Student: The target is lipoprotein LpqN from Mycobacterium: MPGIVTTHPEHIPPDTVACSPSLTGEGRATLASVSDPAAPRITISVPDGWTSTPGSGATALTLTGPNGMSATVTIAPTDRQPDSAFLAYTASLGGSMRRLNFLVTGVPFCGFSSELLTGALQGSSGPIEFADRIAHIWTNTKNYLVAIHLEGPAAVPGFRSAKSALMQNFAVLIP

The starting nanobody, numbered sequentially, is: EVQLVESGGGLVQAGGSLRLSCVASGISSNLDNMAWYRQPPGNERDWVATIAGDDPDYADSVKGRFTVSRDNAKNTLYLQMNSLEPEDTATYYCWDFDAKIWGQGTLVTVSS

Folding the sequences together gives this model.
């Protein structure tokens, strides 16, 4: 399966940087984390004009952007293997809204199993464009599903730039 | 480049019928994934109907009264509106999910 790599449960020393892409954009480096001490810590580049707020529970970070765009970072443990975890995630994406032009692109990210999801939702007040980066990450004791979800009104200016800034490069720290 | 132009709106008595047209122009428009939305005066835009392939779907408020269809030879999307009610008064817009463009809208006024 494209985007799937074998999870190798070797011991990882504390505070290992498993992914540190070069963040050369204009964005503000922002930590997304949850209270679970075994969970990975995610650093994303928050673009200018966006605000961030720590989340609760599995929501590590909530982001509000211009022109009705928003994003979230979720970090949750999973007992599922990568392919099963990704299928469960995609089955729940968008809730009861009809999905259109839905595309799944499987490409590993930083050696982790990962998928990029894109499409539109039939929103009651207007069509919604979305993009998700999901990754399956081992952290010594558990597997975690990390998801970055971006959405906004369809054809909203800046959606493509926000997708690139939030999803193309993010850092992963294994505690 | 795709352009969408709605027509067929107007003033109609409650209980009446109208057929709206949305004509697509541009080389790559095929009307595969289209929707109708409406914006009542002073309110947010509301979803009315979607057609994806040959699979239409409707908002509860219009089921059984409205029918979405298309004529690919004329590059036109239709909304047949029957049993119109004053609450159907709105500007009606078509949306193309592939081209990501709105039409300019056509006003429907339903009088009691």
């Amino acid at each position: 399966m494209p985007g799937i790599v074998t999870t190798h449960p070797e011991h990882i020393p504390p505070d290992t940087v498993a992914c540190s892409p070069s963040l050369t954009g204009e964005g503000r480096a922002t930590l997304a984390s949850v209270s679970d001490p075994a969970a990975p810590r995610i650093t994303i580049s928050v673009p200018d004009g966006w605000t961030s707020t720590p989340g609760s529970g599995a929501t590590a970070l909530t982001l509000t952007g211009p022109n009705g765009m928003s994003a979230t970072v979720t970090i949750a443990p999973t007992d599922r293997q990568p392919d099963s975890a990704f299928l469960a995630y995609t089955a729940s994406l968008g809730g009861s809204m009809r999905r259109l032009n839905f595309l799944v692109t499987g490409v590993p990210f930083c050696g982790f199993s990962s998928e990029l999801l894109t499409g539109a939702l039939q929103g009651s007040s207007g069509p919604i464009e979305f993009a998700d980066r999901i990754a399956h990450i081992w952290t010594n004791t558990k597997n975690y599903l990390v998801a970055i979800h971006l959405e906004g009104p369809a054809a909203v200016p800046g959606f493509r730039s926000a997708k690139s800034a939030l999803m193309q490069n993010f850092a992963v720290l294994i505690p | 480049e795709v352009q969408l132009v709605e027509s067929g709106g107007g003033l109609v008595q409650a209980g009446g019928s109208l057929r709206l047209s949305c004509v697509a122009s541009g080389i790559s428009s095929n009307l595969d994934n289209m929707a109708w939305y409406r914006q009542p005066p002073g309110n947010e835009r509301d979803w009315v109907a979607t057609i994806a392939g040959d699979d239409p779907d409707y908002a509860d408020s219009v089921k059984g009264r409205f029918t979405v269809s298309r004529d690919n030879a004329k590059n036109t999307l239709y909304l047949q509106m029957n049993s119109l009610e004053p609450e159907d008064t709105a500007t009606y817009y078509c949306w193309d999910f592939d081209a990501k463009i709105w039409g300019q809208g056509t006003l429907v006024t339903v009088s009691s």

Tutor: Every structure and outcome here is a computational prediction, and none comes from an assay.

Student: What do D98S and K100Y, in the nanobody's CDR3, do in round one?

Tutor: They are predicted to stabilize the complex, so this design becomes the parent. Position 98 gives up its hydrogen bond to target N101. K100 loses a salt bridge to target E129, but tyrosine rests against that glutamate and hydrogen-bonds to the backbone of target G119. The ring may compensate for the lost charge, though the pose also shifts and neither edit is isolated.

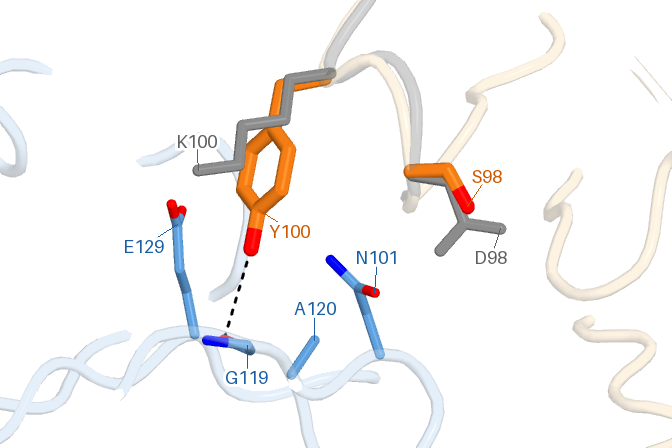
K100Y and D98S near target N101, G119 and E129, with old side chains gray, new ones orange and target residues blue. These views use one predicted model apiece and draw its polar contacts as dashes; the text counts only contacts that most of the models share.

Student: Round two combines D57T in CDR2 with F97R and S98D. What happens?

Tutor: Predicted affinity decreases sharply, and no reliable pose emerges. In the parent, F97 lies against target L100, A120 and P127, while its backbone hydrogen-bonds to target N101. A charged arginine probably suits that nonpolar patch poorly, but the other edits may contribute.

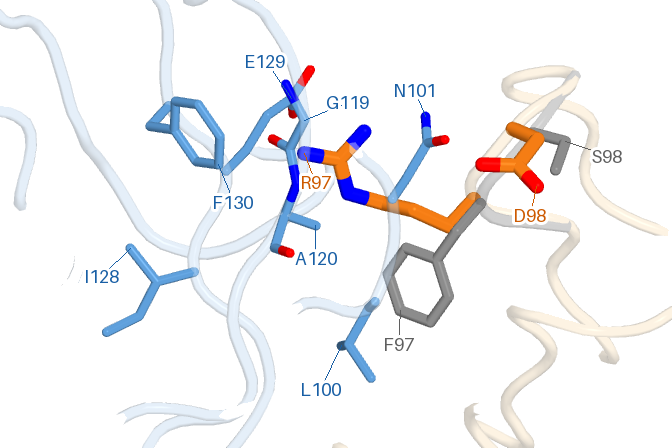
F97R and S98D near target L100, N101 and A120.

Student: What about G53Y and D57E in CDR2, with Y100N?

Tutor: They are predicted to destabilize the complex greatly, leaving its geometry uncertain. Asparagine lacks the ring that Y100 lays against target E129. The nanobody's G53 has no steady contact to lose, though tyrosine there could restrict the loop.

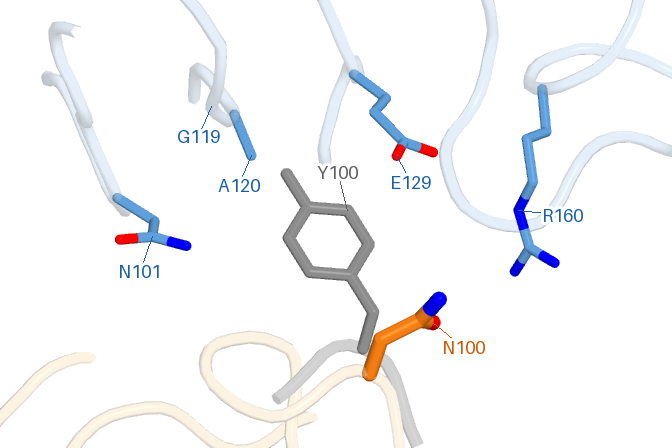
Y100N near target G119 and E129.

Student: And A52P in CDR2, with S98I and Y100R?

Tutor: Predicted affinity decreases steeply. Arginine could in principle pair with target E129, but there is no trustworthy pose to show it. The nanobody's A52 and S98 only graze the target, so losing the tyrosine or straining CDR2 with proline are both plausible causes.

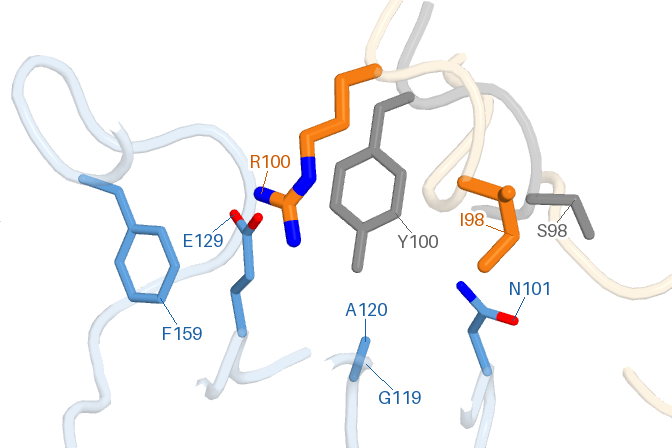
Y100R and S98I near target N101 and E129.

Student: Round five has D55S, D57E and F97W. How does it fare?

Tutor: It is predicted to destabilize the complex, and the binder's placement is unclear. Tryptophan stays aromatic but may be too bulky for F97's place among target L100, A120 and P127. The CDR2 edits also alter a faint contact with target R98 and packing on target Q122.

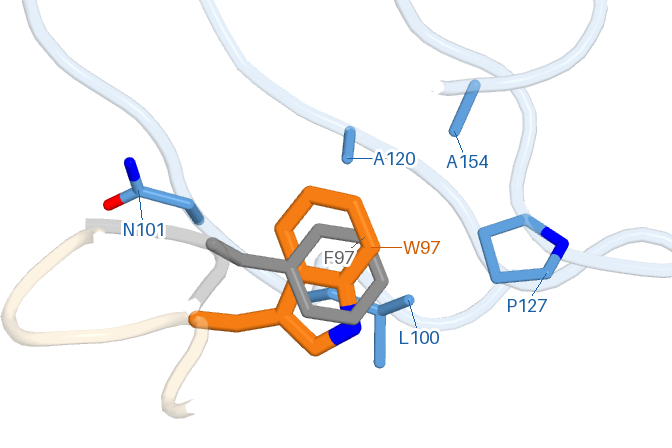
F97W near target L100, A120 and P127.

Student: What comes of A52S, D55G and W95P?

Tutor: A large decrease in predicted affinity, without a dependable pose. W95, at the base of CDR3, leans on target A155. Proline removes that ring and a backbone NH, which may matter more than the faint contacts of the nanobody's A52 and D55.

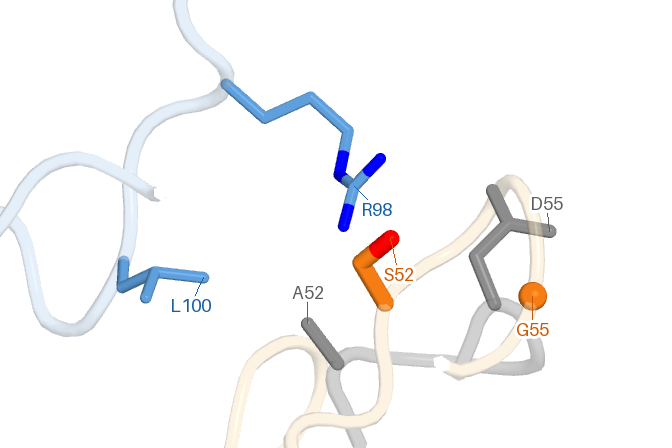
A52S and D55G near target R98 and L100.

Student: How about T50N, A52Q and Y100H?

Tutor: These are predicted to destabilize the complex strongly, and the pose is unresolved. T50 in CDR2 touches target L100 and hydrogen-bonds to target Q122, a dual role that may suit threonine's methyl and hydroxyl. Histidine keeps a ring at nanobody position 100 but has less reach than tyrosine.

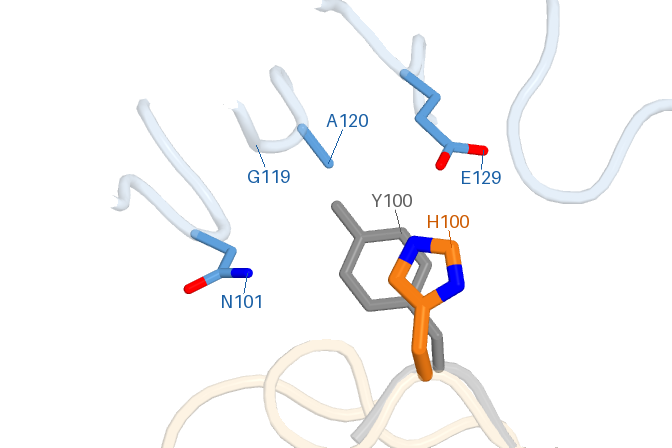
Y100H near target G119 and E129.

Student: Round eight brings S28G in CDR1, with P56T and D57Q. What is the result?

Tutor: Predicted affinity increases, and all three carry forward into the new parent. Nanobody positions 28 and 56 have no steady target contact before or after, and Q57 sits against target Q122 as the aspartate did. The binder's A52 now packs against target R98, while its W95 leaves target A155. These contacts do not clearly explain the gain.

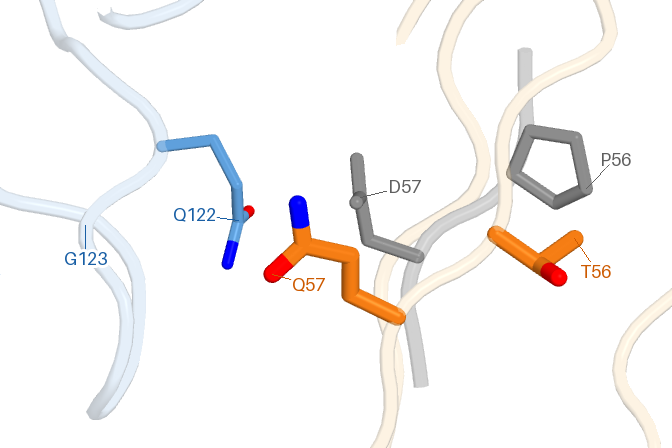
D57Q and P56T near target Q122 and G123.

Student: What do G28S, G53N and Y100D do?

Tutor: Predicted affinity decreases markedly, and no pose can be trusted. In this parent, Y100 rests against target N101 and E129. Aspartate would replace its ring with a negative charge beside that glutamate, so repulsion is a reasonable guess. The two glycines have little or no target contact.

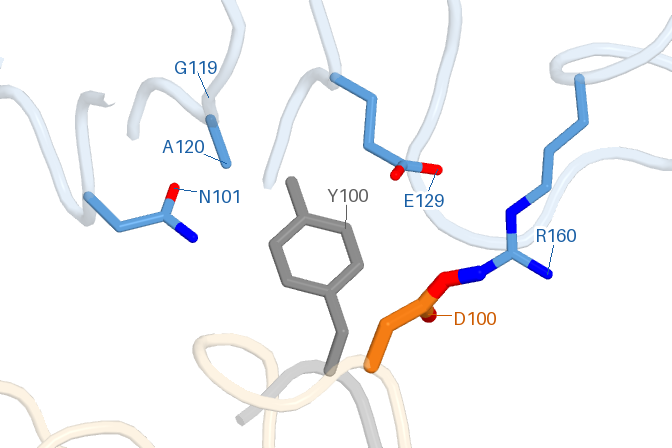
Y100D near target N101 and E129.

Student: And D55Y with Q57N?

Tutor: The pair is predicted to destabilize the complex. The parent's D55 forms a salt bridge with target R98, which tyrosine trades for packing against target R98, L100 and Q122. N57 still meets target Q122, but the nanobody's N33 loses its hold on target L100. The added packing apparently does not make up for these losses.

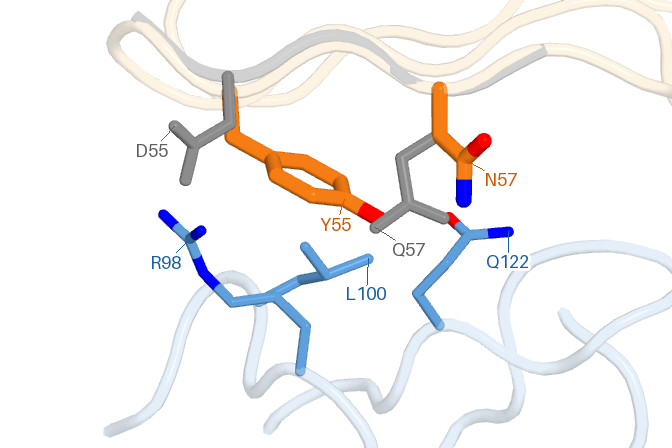
D55Y and Q57N near target R98, L100 and Q122.

Student: Round eleven pairs T50V with Y100P. What follows?

Tutor: Predicted affinity decreases greatly, with no credible pose. Valine has threonine's shape but lacks the hydroxyl for bonding to target Q122. Proline removes the ring beside target E129 and constrains CDR3. Either could be responsible.

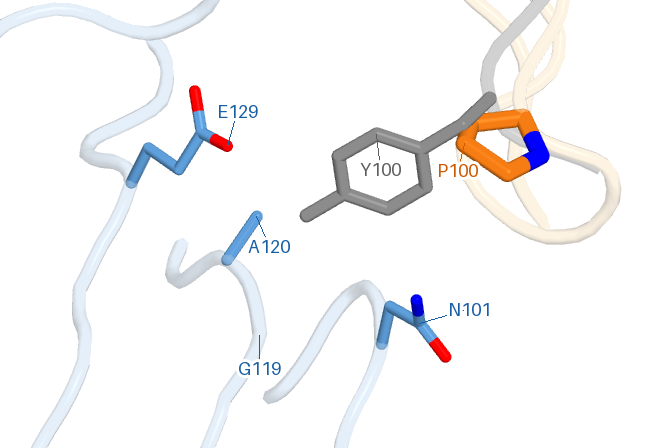
Y100P near target N101 and E129.

Student: What about N33M in CDR1, with F97R?

Tutor: They are predicted to destabilize the complex severely, and the arrangement is uncertain. Methionine cannot reproduce a hydrogen bond like N33's to the backbone of target L100. This is also the second large loss involving F97R, consistent with that patch preferring a nonpolar ring.

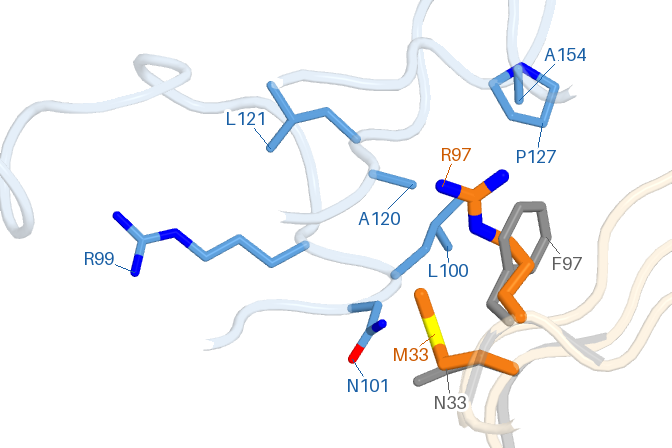
F97R and N33M near target L100, N101 and P127.

Student: Round thirteen has N33W, Q57F and S98D. How does it turn out?

Tutor: Predicted affinity increases substantially, making this the parent. W33 gives up the hydrogen bond to target L100 but covers both L100 and N101. F57 keeps the contact with target Q122 and adds target R98, while the nanobody's restored D98 only brushes target N101. Elsewhere, the binder's W47, W95 and F97 gain packing on target Q122, A155 and N101, respectively. Broader aromatic contact is the likely benefit, though no single edit can take the credit.

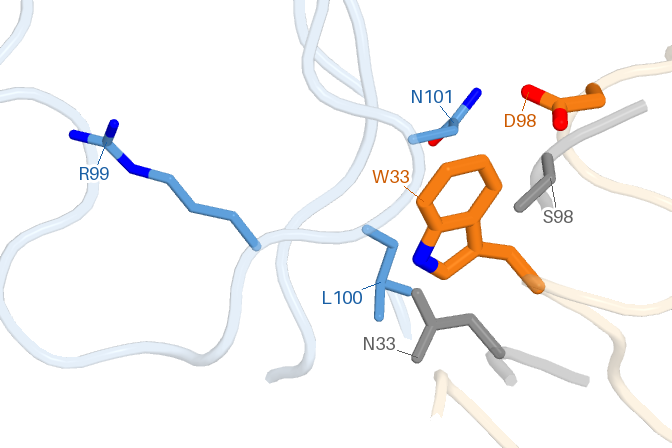
N33W and S98D near target L100 and N101.

Student: What happens with A52N, A99G and Y100K?

Tutor: The trio is predicted to destabilize the complex greatly. The parent's Y100 hydrogen-bonds to target E129 and packs against both E129 and R160, whereas lysine offers only a salt bridge to E129. N52 touches target L100 and bonds to N101, but A52's backbone hydrogen bond to target R98 is gone. The nanobody's T50 also loses target L100 and Q122, suggesting that CDR2 is displaced. Binder position 99 has no steady contact either way.

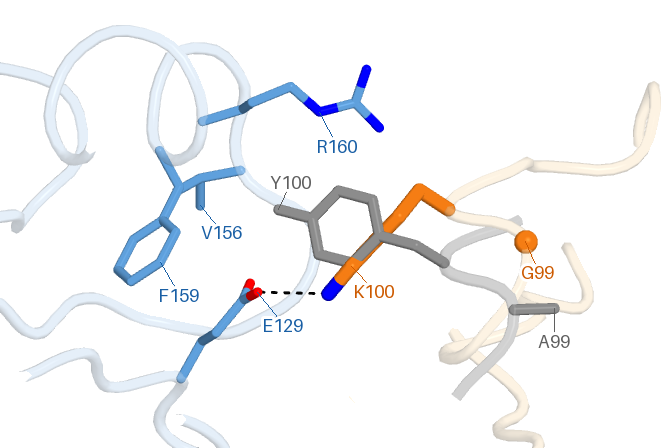
Y100K and A99G near target E129 and R160.

Student: And T50H with A99Y?

Tutor: Predicted affinity decreases sharply. H50 still hydrogen-bonds to target Q122, but packs against target P127 instead of L100 and Q122. Y99 hardly reaches target R160. The binder's W33 moves from target L100 to G119 and A120, and its A52 loses the bond to target R98. Histidine's bulk may be rearranging the interface.

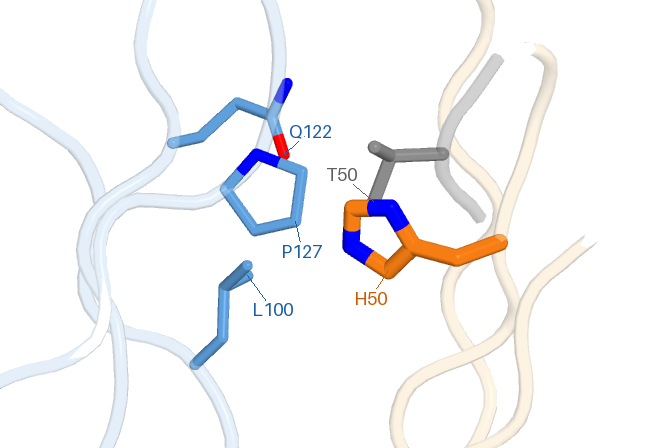
T50H near target L100, Q122 and P127.

Student: What do T50Y, D55Q and Y100D give in round sixteen?

Tutor: They are predicted to destabilize the complex heavily, and no convincing pose results. Tyrosine may crowd T50's spot by target L100 and Q122, glutamine cannot keep the salt bridge to target R98, and aspartate could repel target E129.

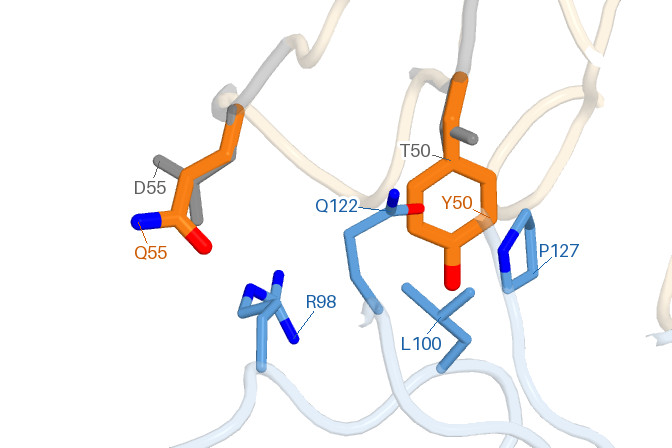
T50Y and D55Q near target R98, L100 and Q122.

Student: How do W33Q and G53N fare?

Tutor: Predicted affinity decreases. Q33 keeps target L100 but loses N101, and N53 only skims target R98, as glycine did. Packing also disappears between the nanobody's F97 and target N101, and between its T50 and target Q122. That fits a role for tryptophan's broad face, although G53N could contribute.

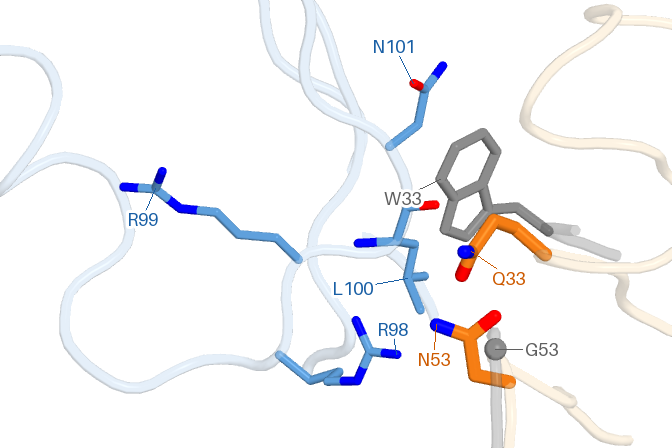
W33Q and G53N near target R98, L100 and N101.

Student: Which design is best overall?

Tutor: The one from round thirteen, which has a confident modelled interface and a large increase in predicted affinity over the start. It carries S28G, N33W, P56T, D57F and K100Y, with position 98 back to aspartate: EVQLVESGGGLVQAGGSLRLSCVASGIGSNLDWMAWYRQPPGNERDWVATIAGDDTFYADSVKGRFTVSRDNAKNTLYLQMNSLEPEDTATYYCWDFDAYIWGQGTLVTVSS

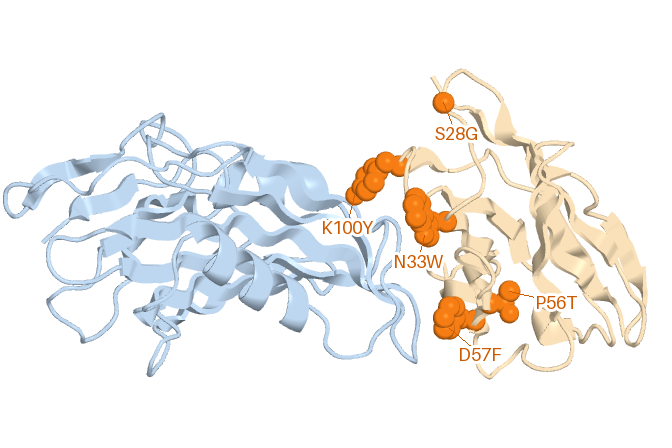
The final complex, with the target pale blue, the binder pale orange and side chains that differ from the start as orange spheres.

Student: So what does this target want from a binder?

Tutor: The predictions favor aromatic side chains supported by a few polar contacts. The binder's W33 and F97 cover target L100 and N101, with F97 also reaching A120 and P127. Its F57 lies against target R98 and Q122, and its Y100 offers a ring and a hydroxyl to target E129 while touching R160. Framework W47 packs on target Q122 and S125 to P127, and the binder's W95 and W102 meet target A155.

In CDR2, they favor a small hydroxyl-bearing threonine at 50 for target L100 and Q122, alanine at 52 with its backbone bonded to target R98, and aspartate at 55 to pair with that arginine.

They disfavor arginine or tryptophan at binder position 97, proline at 95, bulk at 50, losing the negative charge at 55, and replacing Y100, especially with an acid beside target E129. Because the edits always come in groups, each of these preferences remains an inference.